Designing a minibinder against NusB

How can a small protein cover exposed aromatic and aliphatic side chains while accommodating the glutamates and arginines scattered among them? Nonpolar groups generally benefit from burial, whereas charged ones need water or a partner. This is the problem posed by a site on the transcription antitermination protein NusB from Ferrovibrio.

The target sequence is: MSDGGQRRGARTDRPAGRRSVARLFAVQALYEIEFGGTNPEAVIADFRTNRQSEEIEGVQMREADADWFAEVVRGVARQQAEVDRVIKDAMPRVDALDRMEAILRYALRCAAYEIIARIDVPATTVIDEYLGIVRAFFGPREIKLANGVIDAVARKLRPGEFTA

The starting design, a minibinder of 65 residues, is: FGENFTLGRELDKIKELYKKDPKEALEYYEKVEKYLKERGDINALAKLSTLRPIYKLIKKKLSNQ

The predicted pose of the binder on its target:
């Protein structure tokens, strides 16, 4: 089960997952929505029409799972109060989420949404995927914070996946 | 910028400028973009892809004059 494009067993190759790309774009879209005050449906429609075909210098990824992207963006936007409550329960200070940098906040929101709504995705997969995104934008302090928060959310909402 | 660069911090600054003066936001955006292109690190591409929609918003606001 592996060919030229997927040498995950050999390790270091590339994440070819369309969902991984979709997660990155969802965090970006949610930030764009907050930045510009734009309608989530308009951003999703623009993504389907234009953003999929854009090339960014050195980015060779071609296709995101557009339906996954749309679900995460809509899910966070429509359920933000519940998503934020779940995150805040995993944090020591009530207003810490509102004070953190926006990209970090949206990475946490997307991770929490998936843990809440997508029981078909292992919680460890959600953790690993969103930590990869956080690592792209932030340093060790933020990575450690995100790991602690997402792990705590996952253990609270999915204790059966964490039998230790 | 420097060894402790985080794009999240820079995005928040671009957002503050965008609210006050989109021309200043564009100028700062271009400095961040140039820095990312010059580093060439593996995460620069994810960071640049995040900047692209923000660029379009700034340009749209400037062109709506």
């Amino acid at each position: 089960m592996s060919d030229g494009g997927q040498r995950r067993g050999a390790r270091t190759d590339r994440p070819a997952g369309r969902r991984s790309v979709a997660r990155l774009f969802a965090v970006q879209a949610l930030y764009e929505i907050e930045f510009g005050g734009t309608n989530p449906e308009a951003v999703i429609a623009d993504f389907r029409t234009n953003r999929q075909s854009e090339e960014i210098e050195g980015v060779q990824m071609r296709e995101a799972d557009a339906d996954w992207f749309a679900e995460v963006v809509r899910g966070v936007a429509r359920q933000q109060a519940e998503v934020d409550r779940v995150i805040k329960d995993a944090m020591p200070r009530v207003d810490a989420l509102d004070r953190m940098e926006a990209i970090l906040r949206y990475a946490l929101r997307c991770a929490a949404y998936e843990i809440i709504a997508r029981i078909d995705v292992p919680a460890t997969t959600v953790i690993d995927e969103y930590l990869g995104i956080v690592r792209a934008f932030f340093g060790p302090r933020e990575i450690k914070l995100a790991n602690g928060v997402i792990d705590a959310v996952a253990r609270k909402l999915r204790p059966g996946e964490f039998t230790a | 910028f420097g060894e402790n660069f985080t794009l999240g911090r820079e995005l928040d600054k671009i957002k503050e400028l965008y609210k006050k003066d989109p021309k200043e936001a564009l100028e700062y955006y271009e400095k961040v973009e140039k820095y990312l292109k010059e580093r060439g690190d593996i995460n620069a591409l994810a960071k640049l892809s995040t900047l692209r929609p923000i660029y379009k918003l700034i340009k749209k606001k400037l062109s709506n004059q």

The binder has three helices. In the starting model, helices 1 and 3 both lie against the target's Y31, F35 and F137. Helix 3 also meets target Q28 and a loop carrying I56, E57 and V59, which helix 2 reaches through a lysine. All structures and binding effects described here come from computation, with none measured experimentally. Each round mutates the incumbent, meaning the best design so far.

Round 1. Is R9Q/K37S predicted to make the binder less effective at binding the target? Yes, far less effective, and the starting design remains the incumbent. Binder R9 in helix 1 forms a salt bridge with target E101, while K37 in helix 2 rests against and pairs with target E57. With both positive charges removed, the binder cannot be placed reliably on the target. Lost electrostatic attraction is a plausible cause, but the two mutations cannot be judged separately.

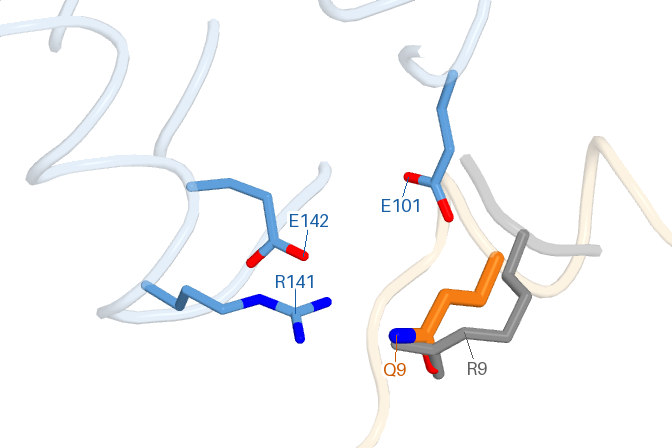
R9Q is shown with the old side chain in gray, the new one in orange, and target E101, R141 and E142 in blue. These views use one predicted model apiece and draw its polar contacts as dashes; only those that persist from model to model count as bonds in the text.

Round 2. How would you characterise the modelled outcome of L57I? Binding improves, and the variant becomes the incumbent. Leucine at this helix 3 position touches target F35. Isoleucine touches both F35 and G36, and the binder's neighbouring I58 also comes against F35. Since the two isomers differ only in where they branch, the gain may reflect a better fit at this end of the helix.

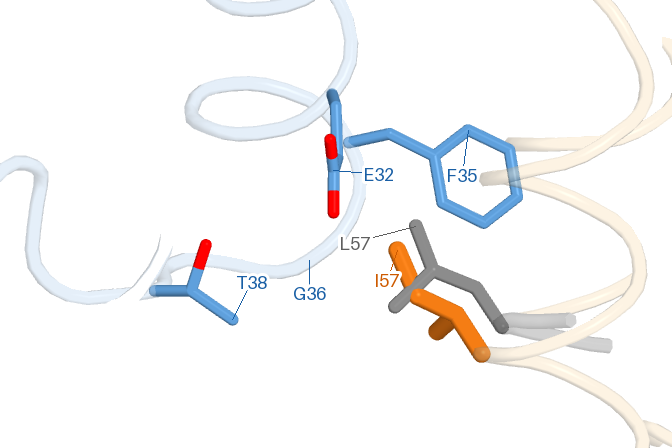
L57I is shown with target E32, F35, G36 and T38.

Round 3. Does the R52M variant gain or lose predicted affinity for the target? It loses affinity and is set aside. R52 in binder helix 3 lies against target I56, whereas methionine finds no lasting partner. Helix 1 gains contacts with target F137, but binder K37 loses target E57, binder N43 leaves target A136, and binder R9 approaches the like charge of target R141. These wider shifts may contribute to the cost.

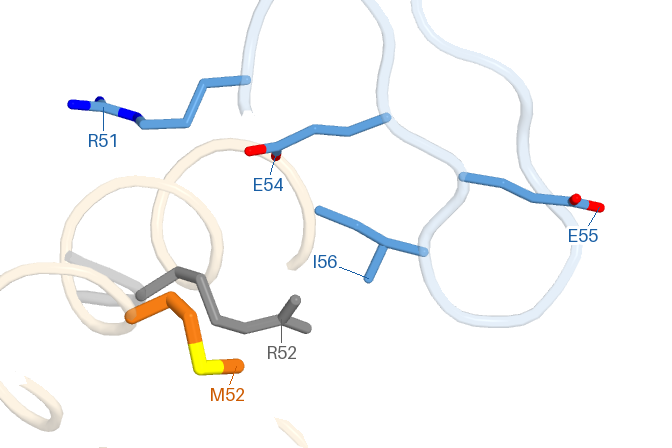
R52M appears with target R51, E54, E55 and I56.

Round 4. Is P22A/L45V expected to render the binder less effective? No, more effective, and both mutations are carried forward. Position 22 in helix 2 makes no persistent target contact as either residue. In helix 3, V45 retains leucine's contacts with target I56 and V59 and adds M61, suggesting that a compact nonpolar group suits this loop. Binder G8 gains a backbone hydrogen bond to target F137, and binder R52 trades target I56 for a salt bridge with E54. Neither mutation can take sole credit.

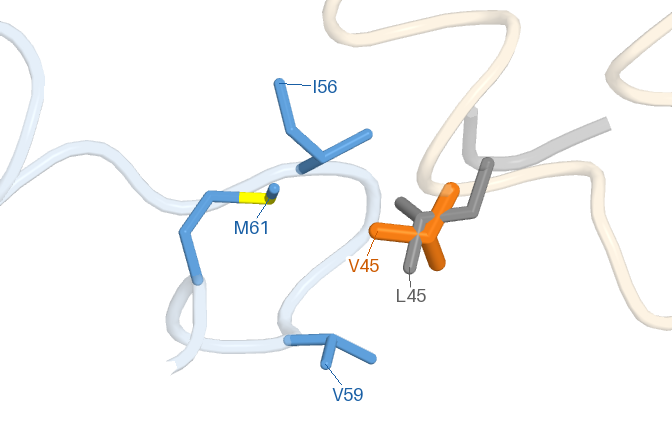
L45V is drawn beside target I56, V59 and M61.

Round 5. What is the computed binding outcome of I14W/I54Y? Binding is severely impaired, so the incumbent stands. Binder I14 in helix 1 touches target F35, and I54 in helix 3 touches target Y31 and F35. The variant yields no trustworthy bound arrangement. Two larger rings may crowd the space around the target's aromatics, although this round cannot apportion the damage.

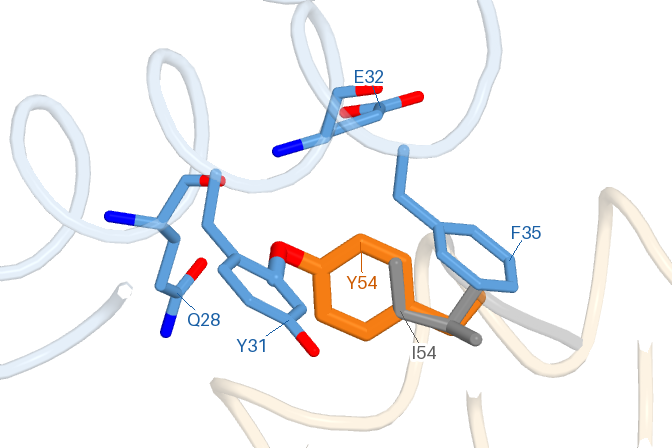
I54Y, one of the paired mutations, is shown with target Q28, Y31, E32 and F35.

Round 6. Does A46I raise or lower the predicted affinity? It raises it, and the mutation joins the incumbent. A46 in binder helix 3 makes a backbone hydrogen bond to target Q28. Isoleucine instead reaches target L24, while binder L11 gains contact with target F137. The larger side chain probably covers nonpolar surface that alanine is too short to reach.

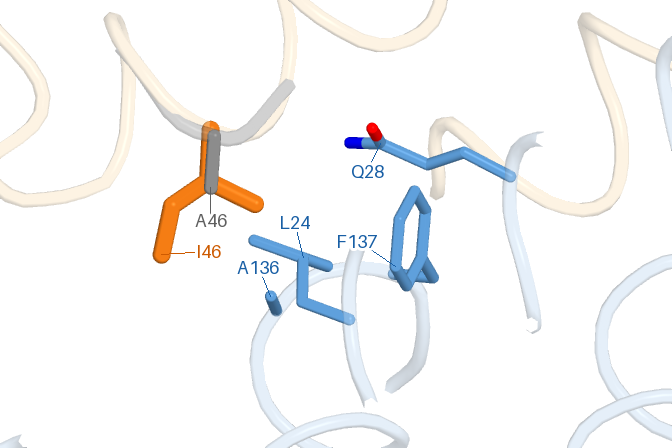
A46I appears among target L24, Q28, A136 and F137.

Round 7. Does I54Y alone make the binder less effective in the model? Yes, much less effective, and it is discarded. Tyrosine keeps isoleucine's contacts with target Y31 and F35 and adds E32. However, binder S49 and P53 lose their hold on target R51, and binder I58 leaves target F35. The bulky ring seems to unseat helix 3, and it may account for much of the loss in round 5.

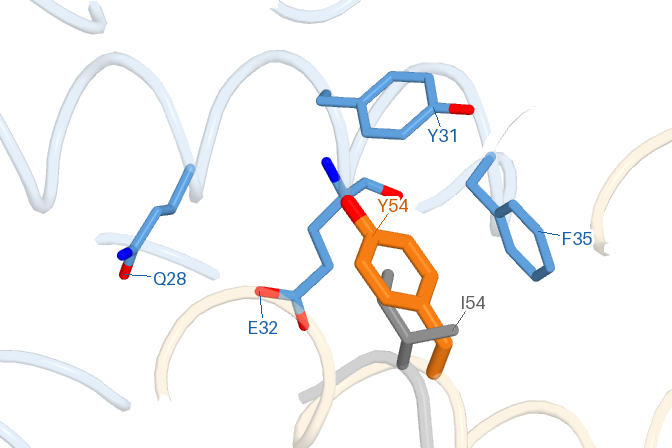
The single mutation I54Y is shown with target Q28, Y31, E32 and F35.

Round 8. How does predicted binding respond to L62I? It is essentially unchanged, and the incumbent keeps L62. Neither side chain has a stable target contact from this position near the end of helix 3, which probably explains the tolerance. Binder I46 picks up a contact with target F137, without evident benefit.

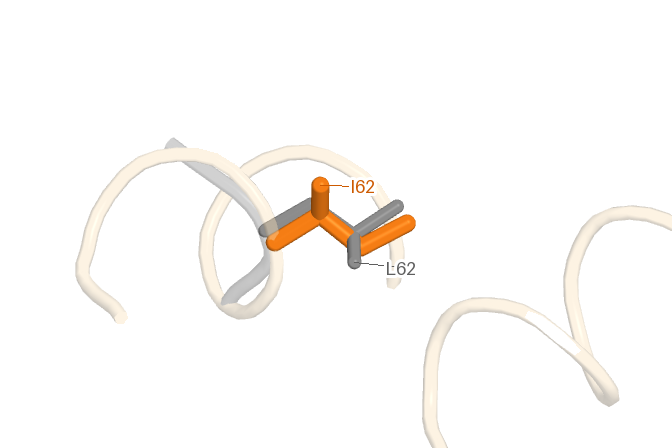
L62I is shown with no target residue near enough to be drawn.

Round 9. Is the L11H variant expected to gain or lose affinity? It loses a great deal and is not retained. L11 in binder helix 1 nestles among target Y31, I103 and F137, and makes a backbone hydrogen bond to Y31. Histidine touches only Y31 and F35. The backbone hydrogen bonds from binder L7 and G8 to target F137 vanish, as does the contact of binder T6 with target F138. A polar ring apparently fits this hydrophobic patch poorly and disturbs the neighbouring backbone.

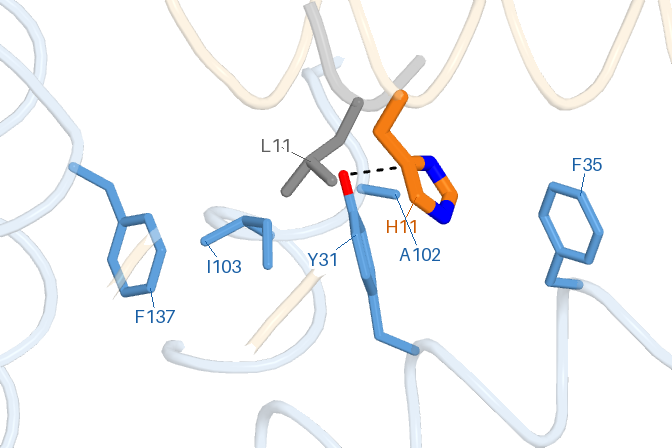
L11H is drawn with target Y31, F35, A102, I103 and F137.

Round 10. Does Y18F weaken modelled binding? No, the binder is about equally effective, and Y18 stays. Either ring reaches from helix 1 to target F35, so the hydroxyl appears dispensable. A salt bridge between binder R9 and target E142 disappears with no clear penalty.

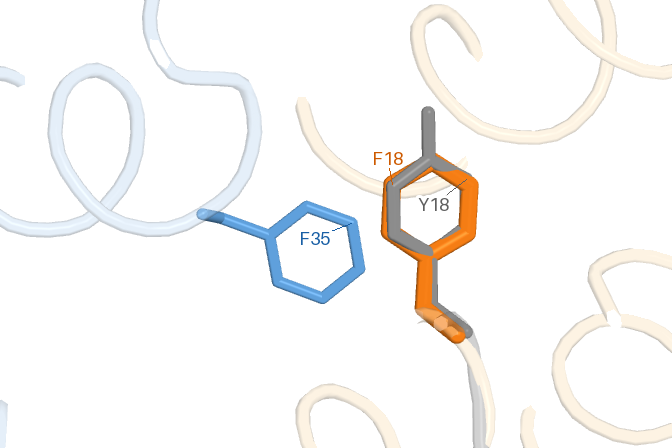
Y18F is shown beside target F35.

Round 11. How would you describe the predicted outcome of T50I/I57L? Binding is greatly impaired, and neither mutation is kept. T50 in binder helix 3 hydrogen bonds to target Q28 and lies against Q28 and F137. Isoleucine preserves that packing and adds target L24, but has no hydroxyl for the bond. Binder L57 touches target F35 and G36 just as I57 does, while binder L11 loses target I103. Depriving Q28 of a polar partner may be costly, but the pair also reverses round 2, so T50I cannot be blamed alone.

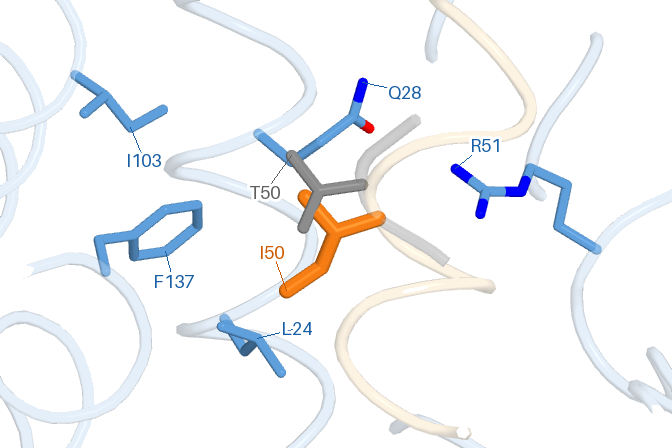
T50I appears with target L24, Q28, R51, I103 and F137.

Round 12. Does the V45D variant gain or lose computed affinity? It loses affinity, so valine remains. V45 in binder helix 3 sits against target I56 and V59, whereas aspartate meets target E57, and binder K37 loses its salt bridge to that glutamate. The likely problem is that a negative charge both gives up nonpolar packing and lands beside another acid.

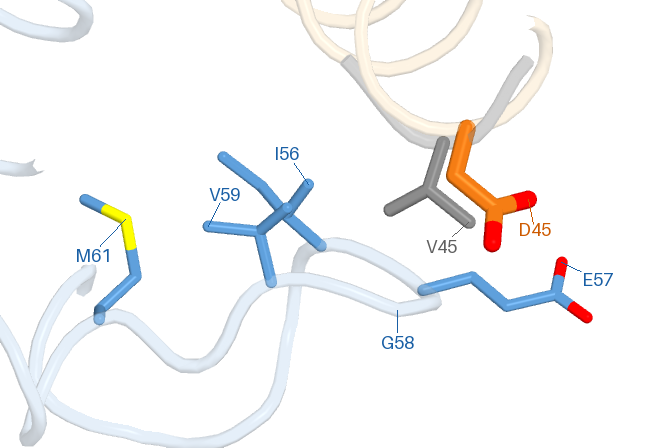
V45D is shown with target I56, E57, G58, V59 and M61.

Round 13. Is A44M predicted to render the binder less effective? No, more effective, and the variant takes over as incumbent. A44, early in binder helix 3, has no regular target partner, but methionine extends to target E57. Binder I46 also gains target A136 and F137, although binder P53 leaves target R51. The flexible side chain may help by lying along the glutamate's methylene groups, since even a charged residue offers some nonpolar surface.

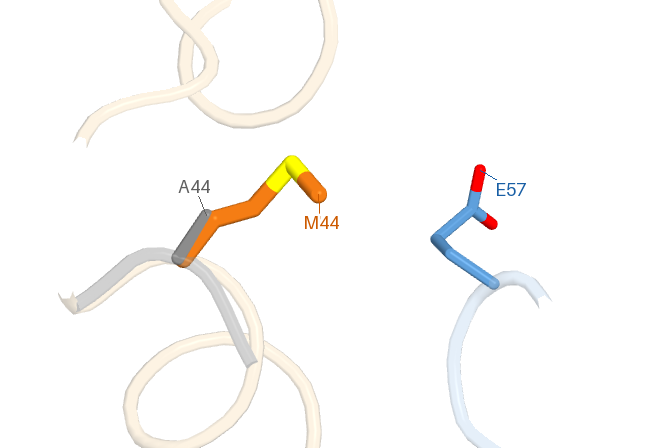
A44M is drawn next to target E57.

Round 14. What does L11Y do to modelled binding? It impairs it sharply, and the incumbent is retained. Tyrosine hydrogen bonds to the backbone of target Y31 and F35 and touches both, along with A102, but gives up leucine's contacts with I103 and F137. As with histidine, binder L7 and G8 lose their backbone bonds to target F137, and binder T6 leaves target F138. The new hydrogen bonds seem unable to repay the loss of leucine's fit in helix 1.

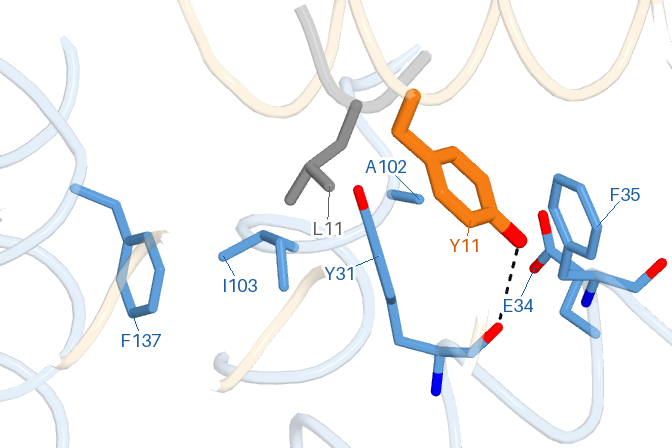
L11Y appears among target Y31, E34, F35, A102, I103 and F137.

Round 15. Does predicted affinity rise or fall with K47R? Neither; it is about the same, and K47 is kept. This lysine in binder helix 3 only grazes target A136, whereas arginine hydrogen bonds to that residue's backbone. The bond may simply replace one to water, leaving little net gain.

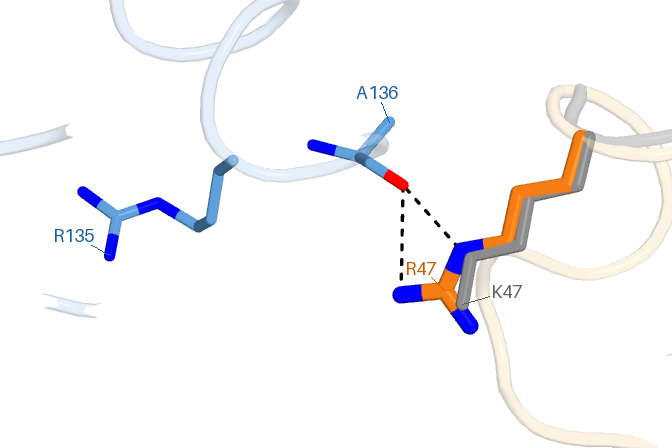
K47R is shown with target R135 and A136.

Round 16. Is the binder expected to be less effective with K37R? No, it is about equally effective, and the incumbent stays. Arginine preserves the salt bridge from helix 2 to target E57, though it lacks lysine's packing there, and binder S49 loses contact with target M61. Positive charge seems to matter more here than the shape that carries it.

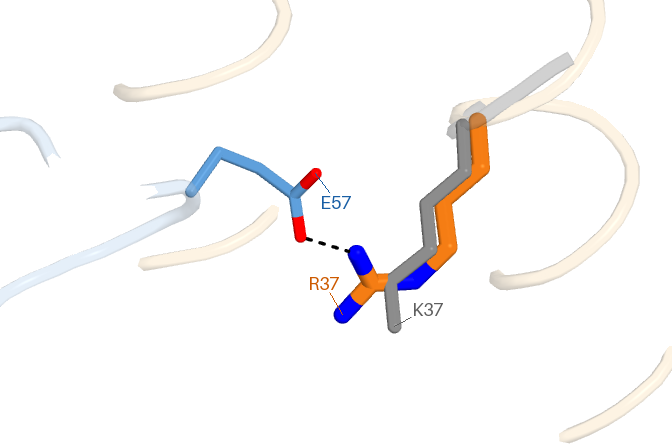
K37R is drawn beside target E57.

The best design overall is the incumbent from round 13, carrying P22A/A44M/L45V/A46I/L57I. It is predicted to bind far better than the starting design, and its interface is modelled with confidence.

Its sequence is: FGENFTLGRELDKIKELYKKDAKEALEYYEKVEKYLKERGDINMVIKLSTLRPIYKIIKKKLSNQ

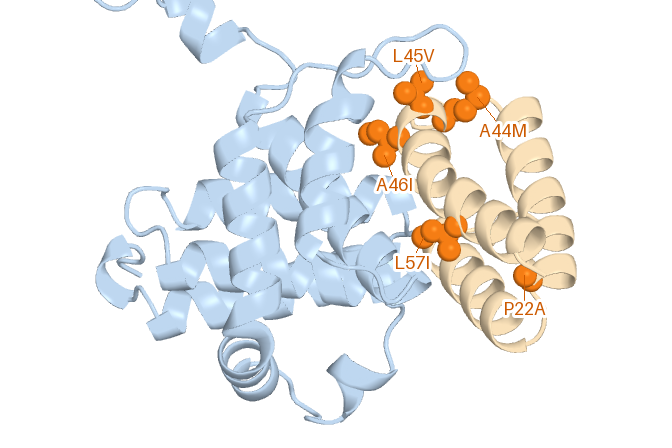
The whole final complex shows the target in pale blue and the binder in pale orange, with side chains that differ from the start as orange spheres.

What, then, does this target want? The predictions favor branched aliphatic side chains against its aromatic surface: binder L11 among target Y31, I103 and F137, binder I54 against target Y31 and F35, and binder I57 beside target F35. Binder I14, I58 and either tyrosine or phenylalanine at 18 also surround F35. Isoleucine is preferred to alanine at binder position 46, where it covers target L24, A136 and F137.

Along the target's loop from I56 to M61, the favored binder has a nonpolar residue such as valine at 45, methionine at 44, and lysine or arginine at 37 to pair with target E57. It also keeps backbone hydrogen bonds from L7 and G8 to target F137, and small hydroxyl side chains at 49 and 50 for target Q28.

The predictions argue against histidine or tyrosine at binder position 11, tyrosine at 54, aspartate at 45 and methionine at 52. Removing the charges at 9 and 37, or the hydroxyl at 50, also looks risky, though that evidence comes from paired mutations. Overall, they favor added nonpolar contact that leaves the existing packing and backbone bonds to the target's aromatic residues in place.